# Tuning a minibinder against a muconolactone isomerase domain

The target is a muconolactone isomerase domain-containing protein from Cyanobacteriota.

Target sequence: MNRYMVEVTLSGVDPNQFETLAAKEQEVVAELTKTGFIEQIYVRNDLSGAYLVVEERDESYVRQQFNRFPLFPYMTLKLVQLQNQS

Starting binder: SEFDKLLDRVEKLIDEIIRSKNAYIPMLGIQGIRWYVEAHKGKISKKEFKRAKKVLRRLRKAVKDMPQGEALVRQIDKLLDEVEEAEEENS

The predicted pose of the binder on its target:
Amino acid sequence: MNRYMVEVTLSGVDPNQFETLAAKEQEVVAELTKTGFIEQIYVRNDLSGAYLVVEERDESYVRQQFNRFPLFPYMTLKLVQLQNQS
Amino acid sequence: SEFDKLLDRVEKLIDEIIRSKNAYIPMLGIQGIRWYVEAHKGKISKKEFKRAKKVLRRLRKAVKDMPQGEALVRQIDKLLDEVEEAEEENS
Repeated sequence: MNRYMVEVTLSGVDPNQFETLAAKEQEVVAELTKTGFIEQIYVRNDLSGAYLVVEERDESYVRQQFNRFPLFPYMTLKLVQLQNQS
Repeated sequence: SEFDKLLDRVEKLIDEIIRSKNAYIPMLGIQGIRWYVEAHKGKISKKEFKRAKKVLRRLRKAVKDMPQGEALVRQIDKLLDEVEEAEEENS
């Protein structure tokens, strides 16, 4: 298992669809926190996005988990692998 | 209204904030309101502006003691100012 910092930037979100997307986004975040995929979330100061510390087998599995977010079409992701903790 | 539905959603998020304790959910609530006001400010009623401010004040209370609460409070206060400015422009 590897740890990653995932920089998420949100842009172009349709405000008329946000209510529906946010409800489902909330459910996915809760599930992925419970499974241990999401370790930490740090929100950018300007609220343009967030940094997530996640744990997965490799980058392709990280991206696969992010596909589950309803807001994924509005996300730009940048991944950097972190040192594993012993 | 669509804004009322959005505000209903944000109020429900307050309950989730207590359970999840992550800053992403409050961020979505704040940004959802900001994006809506930016896109529709000329179509927002006086009643809706009042409700939006009330919801934002409730969210402020919910987030202030979170690990990232100070930054979220600053963004909520900034948004409250933006909402009041938009309300004045409509009057």

Every structure and outcome here is a computed prediction, with nothing measured at the bench.

## Candidate 1: M27G

Binder M27, on helix 2, rests against target V43, L47 and G49. With glycine in its place, predicted binding is weaker. No reliable bound arrangement emerges, probably because glycine uncovers a hydrophobic patch and loosens the helix. The starting design remains the incumbent, the design each candidate builds on until one outperforms it.

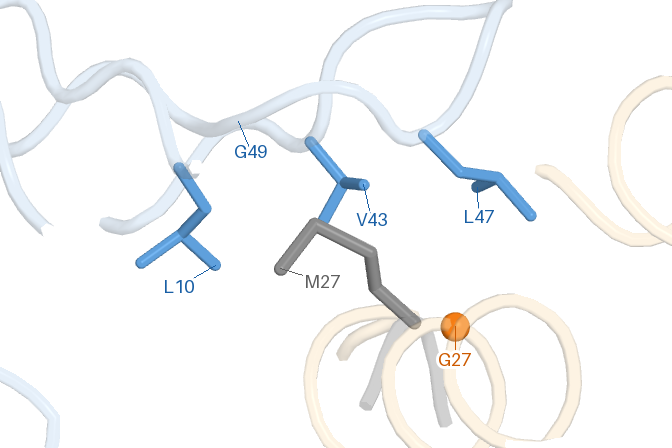
M27G beside target V43, L47 and G49, with the old side chain in gray, the new residue in orange and target residues in blue. Dashes in these pictures mark polar contacts in a single prediction; the text counts only contacts that most of the models share.

## Candidate 2: W35L

Further along helix 2, leucine replaces W35, which lies against target V13 and F18. The candidate underperforms in silico, and its placement on the target is uncertain. Leucine is hydrophobic too, but likely cannot cover the same surface as tryptophan's broad rings.

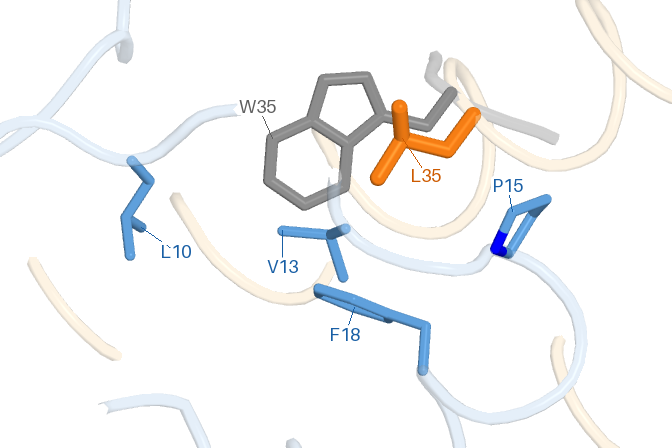
W35L near target V13, P15 and F18.

## Candidate 3: L28M

Binder L28 sits among target F18, E25 and L71. Swapping it for methionine makes the modelled interaction much weaker, with no dependable geometry. The two side chains are similar in size, which suggests that leucine's branched shape matters here.

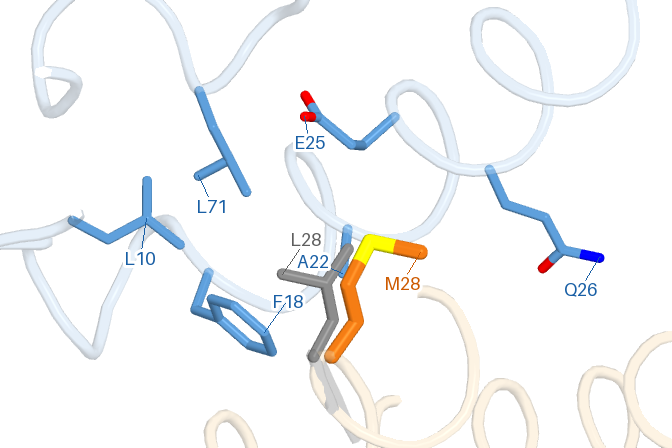
L28M among target F18, E25 and L71.

## Candidate 4: K5L+L28V

Binder K5, which grazes target E19, becomes leucine, while L28, against target F18, E25 and L71, becomes valine. Predicted binding is far weaker, and the complex is poorly defined. Valine's shorter reach and lower helix propensity are plausible causes, though K5L may contribute.

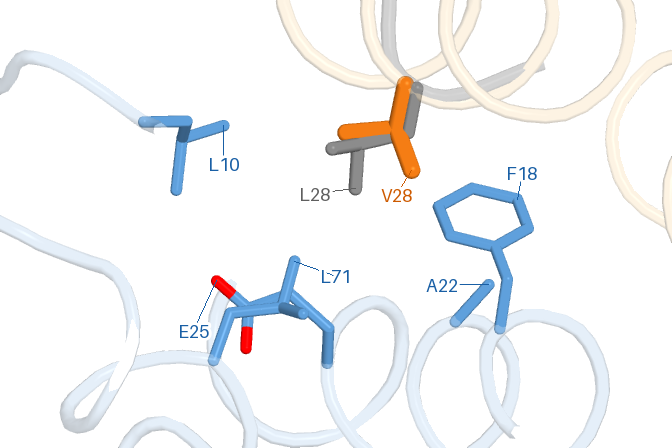
L28V overlaid on the earlier design's pose, near target F18, E25 and L71.

## Candidate 5: E2Q

Near the start of helix 1, binder E2 only brushes target N16. The glutamine version outperforms the incumbent in silico, so E2Q is carried forward.

Q2 forms a hydrogen bond to the backbone of target N16. Its amide can donate a hydrogen bond where glutamate's carboxylate cannot, and removing a negative charge may also help near the acidic target E19.

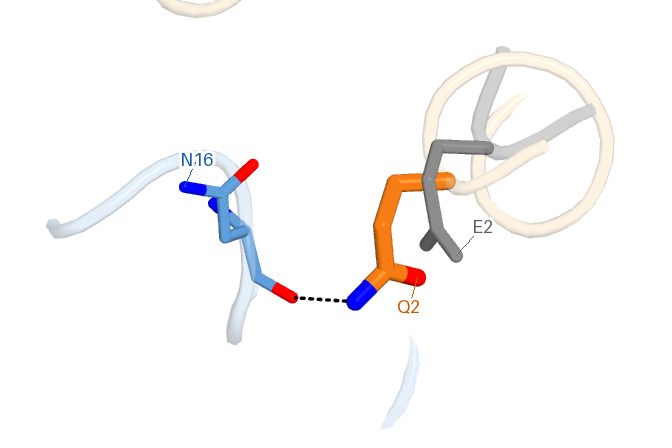
E2Q next to target N16.

## Candidate 6: R9H+Y24Q

Binder R9 forms a salt bridge with target E19 and touches A23. Binder Y24 hydrogen-bonds to target E25 and leans on V29 and A50. With histidine and glutamine in their respective places, the modelled interaction gets much weaker, leaving no trustworthy contacts. Histidine is short and mostly neutral, and glutamine has no ring, so both a charge pair and hydrophobic packing may be lost.

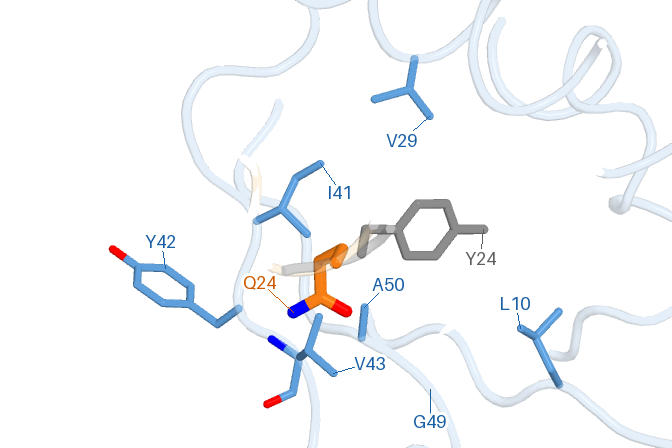
Y24Q superimposed on the earlier design's pose, near target V29, I41 and A50.

## Candidate 7: Y24F+L72T

Phenylalanine removes the hydroxyl from binder Y24, the hydrogen-bond partner of target E25. Threonine replaces binder L72, which just reaches target L47. The pair underperforms heavily in silico and finds no convincing fit. The hydroxyl may be important, but a polar, beta-branched residue could also unsettle helix 4.

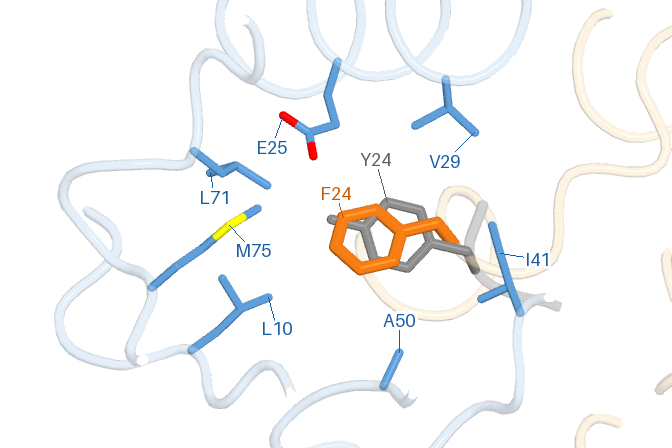
Y24F among target E25, V29, I41 and A50.

## Candidate 8: H40Y+Q75R

Binder H40, at the fringe of target P15 and N16, becomes tyrosine, and binder Q75, against target L47, becomes arginine. Predicted binding is essentially unchanged, and the incumbent stays.

Y40 settles onto target P15 and N16, hydrogen-bonding to the latter. R75 contacts target D46 and L47 and bonds to the N45 backbone. Glutamine makes those same contacts in the starting design, so arginine may add little, or the two substitutions may offset each other.

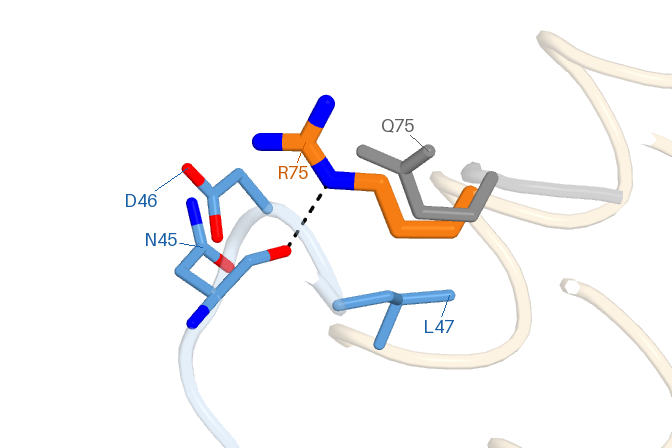
Q75R beside target N45, D46 and L47.

## Candidate 9: K5Y

Tyrosine replaces binder K5, which has only a glancing contact with target E19. The modelled interaction becomes far weaker, and the binder cannot be placed reliably. So faint a contact does not explain the drop, although lysine's positive charge may attract the target glutamate from a distance.

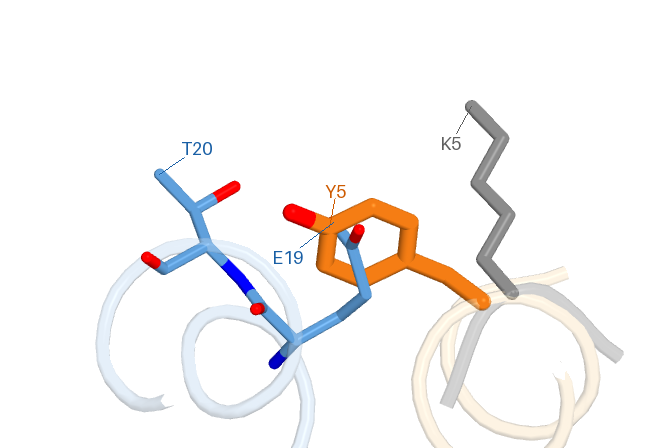
K5Y overlaid on the earlier design's pose, near target E19 and T20.

## Candidate 10: R9K+A23D

Binder R9, salt-bridged to target E19, becomes lysine, and binder A23, which touches target V43, becomes aspartate. Predicted binding is much weaker, with no clear bound structure. Lysine keeps the charge but offers less reach and fewer hydrogen bonds, while aspartate would press a charge against a hydrophobic residue. Either could be responsible.

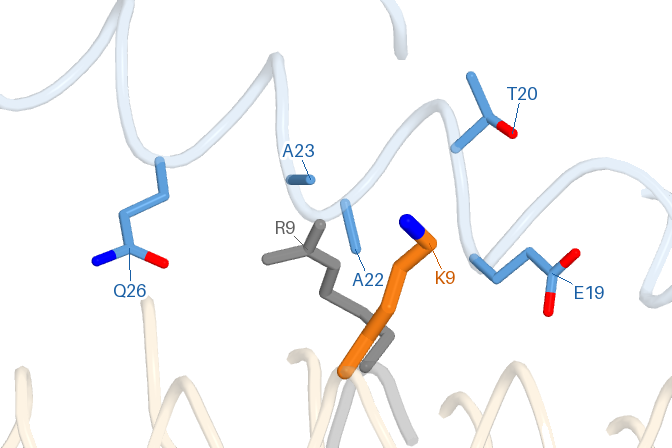
R9K near target E19, A23 and Q26.

## Candidate 11: R19I+G29M

Isoleucine replaces R19, a binder loop residue without lasting target contact, and methionine replaces G29, which skims target F18. The modelled interaction gets stronger, and both substitutions join E2Q in the incumbent.

M29 now lies against target F18, I19 still has no consistent partner, and binder R74 gains a hydrogen bond to target N45. Methionine plausibly adds hydrophobic contact and steadies helix 2, but the loop substitution may share the credit.

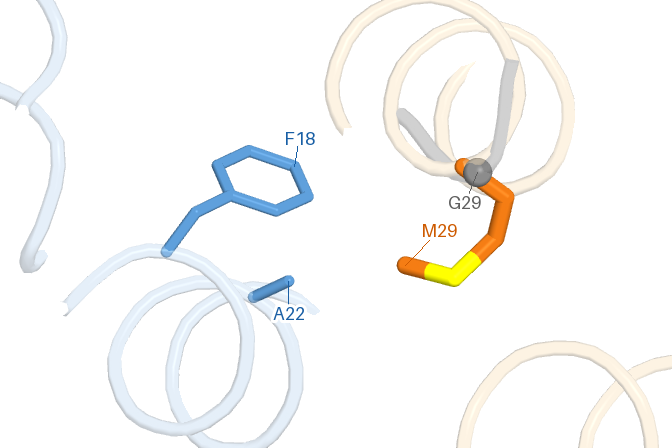
G29M beside target F18 and A22.

## Candidate 12: L28M+Q75I

Binder L28, among target F18, E25 and L71, becomes methionine. Isoleucine replaces binder Q75, which in this incumbent bonds to the target N45 backbone and touches D46 and L47. The candidate underperforms by a wide margin in silico, leaving its contacts unresolved. Given candidate 3, L28M could account for this alone, though isoleucine's side chain also cannot hydrogen-bond.

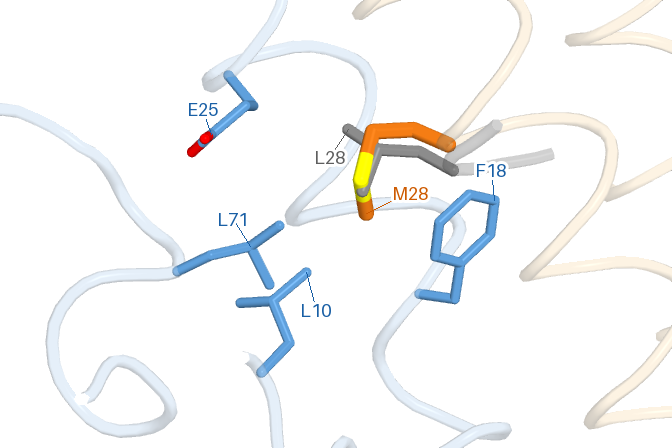
L28M surrounded by target L10, F18, E25 and L71.

## Candidate 13: M27H+I30F

Binder M27 and I30 both touch target L47, and M27 also covers target V43 and G49. Changing them to histidine and phenylalanine makes predicted binding far weaker. No credible fit emerges, perhaps because rigid rings suit this patch less than aliphatic chains do, especially when one ring is polar.

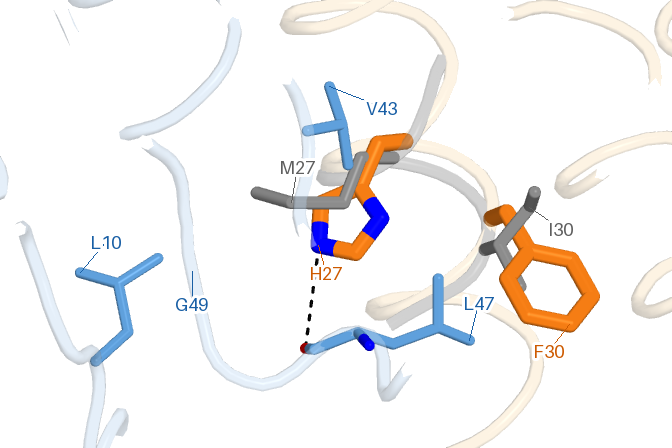
M27H+I30F facing target V43, L47 and G49.

## Candidate 14: Q31Y+R74H

Tyrosine takes over from binder Q31, which rests on target L47, and histidine from binder R74, which hydrogen-bonds to target N45. The modelled interaction weakens sharply, and the arrangement becomes uncertain. Tyrosine may crowd the interface, or histidine may fall short of target N45; the pair cannot separate these effects.

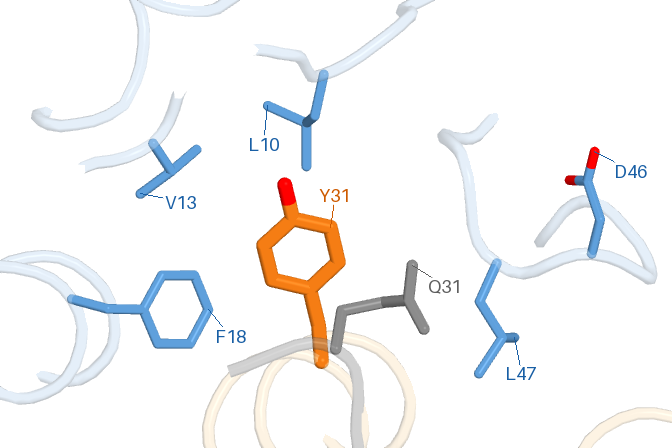
Q31Y near target V13, F18, D46 and L47.

## Candidate 15: L6A+L28A

Two binder leucines become alanine: L6, against target F18 and E19, and L28, against target F18, E25 and L71. This design greatly underperforms in silico and has no well-defined position on the target. Trimming both side chains probably strips away much of the packing around target F18.

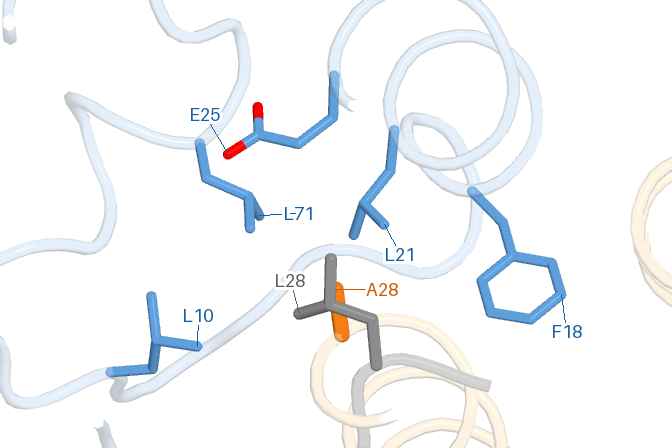
L28A among target F18, E25 and L71.

## Candidate 16: Q31L+Y36R

Binder Q31, on target L47, becomes leucine, and binder Y36, on target P15, becomes arginine. Predicted binding is much weaker.

L31 still touches target L47, while R36 hydrogen-bonds to target N16 and the P15 backbone and forms a salt bridge with E19. Meanwhile, binder R9 loses its own bridge to target E19, and binder R74 loses its bond to target N45. The new arginine may be displacing an existing partner while giving up favorable ring-on-proline packing, although Q31L could also carry a cost.

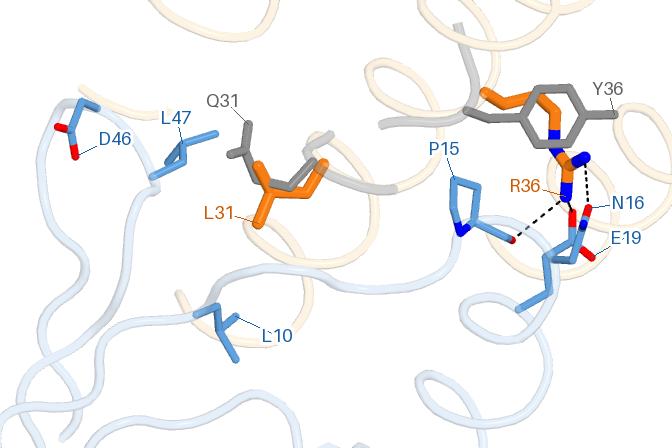
Q31L+Y36R with target P15, N16, E19 and L47.

## Candidate 17: I17G+H40Y

Binder I17, a loop residue with no persistent target contact, becomes glycine. Binder H40, now touching target P15, becomes tyrosine. Together they outperform the incumbent in silico, and both are kept.

Y40 lies against target P15 and N16 and hydrogen-bonds to N16. Binder I18 gains contact with target Q26, while binder M29 loses its packing against target F18. Because H40Y brings no net gain alongside Q75R, the benefit here may depend on glycine letting the loop shift, or on the other differences from candidate 8.

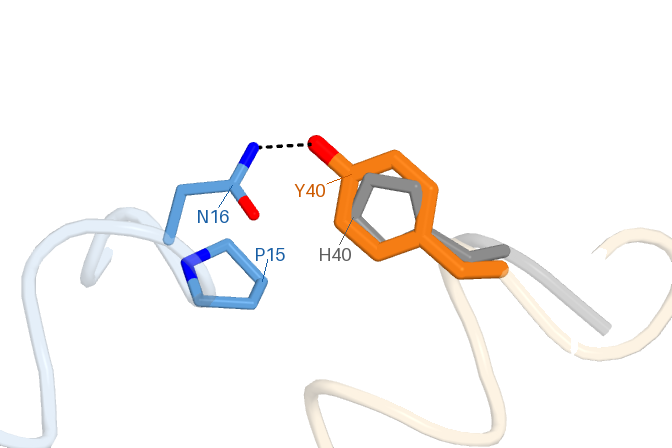
H40Y beside target P15 and N16.

## Candidate 18: K78E

This substitution reverses the charge of binder K78, a helix 4 residue that does not consistently reach the target. The modelled interaction holds about level, so the incumbent keeps its lysine. E78 finds no regular partner either, which likely explains the indifference.

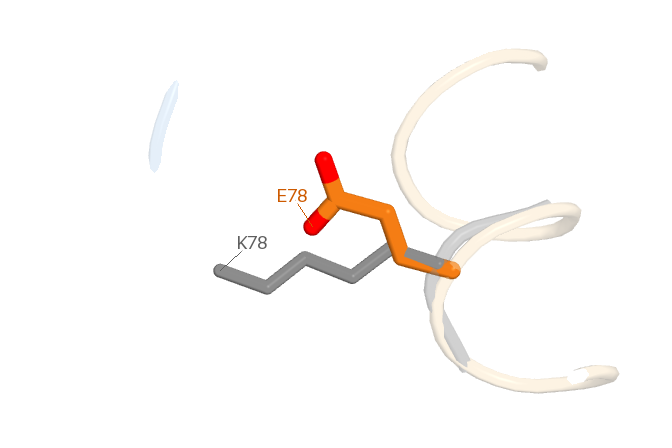
K78E, with no target residue close enough to draw.

## Candidate 19: Y24T

Binder Y24 hydrogen-bonds to target E25 and nestles against V29, I41 and A50. With threonine there, predicted binding is far weaker, and no reliable complex results. Threonine keeps a hydroxyl but presumably can neither reach the glutamate nor fill the ring's space. Every replacement tried here removes the ring, its hydroxyl or both, though only this one is tested alone.

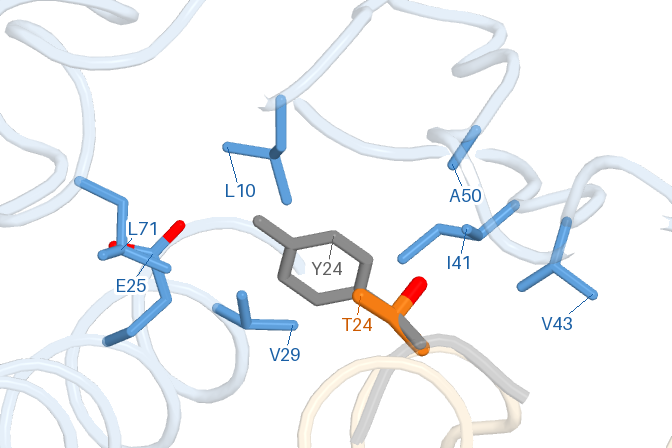
Y24T laid over the earlier design's pose, near target E25, V29, I41 and A50.

## The design with E2Q+I17G+R19I+G29M+H40Y

Candidate 17 is the overall best. Its interface is modelled with confidence, and its predicted binding is far stronger than the starting design's.

Final sequence: SQFDKLLDRVEKLIDEGIISKNAYIPMLMIQGIRWYVEAYKGKISKKEFKRAKKVLRRLRKAVKDMPQGEALVRQIDKLLDEVEEAEEENS

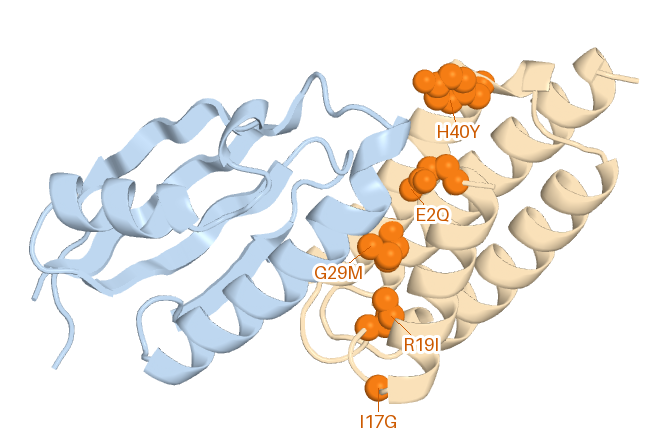
The whole final complex, with the target in pale blue, the binder in pale orange and side chains that differ from the start as orange spheres.

## What this target wants from a binder

The predictions favor a closely fitted hydrophobic face on binder helix 2. Single substitutions support tyrosine at 24 for target E25 and its nonpolar neighbors, methionine at 27 over target V43 and L47, leucine at 28 against target F18 and L71, and tryptophan at 35 on target V13 and F18.

Around that face, they favor a neutral amide at binder position 2 for the target N16 backbone, and lysine at 5 near target E19. The best design also keeps R9's salt bridge, Y36's packing on target P15, and bonds from Q31, Q68 and Q75 to the target backbone, though none is tested alone. Likewise, M29 and Y40 appear in improvements only alongside loop substitutions.

The predictions argue against shrinking or reshaping the central side chains, even as mildly as leucine to methionine. Paired substitutions also suggest avoiding new charges or rings against target V43 and L47, and new salt bridges that compete with existing ones.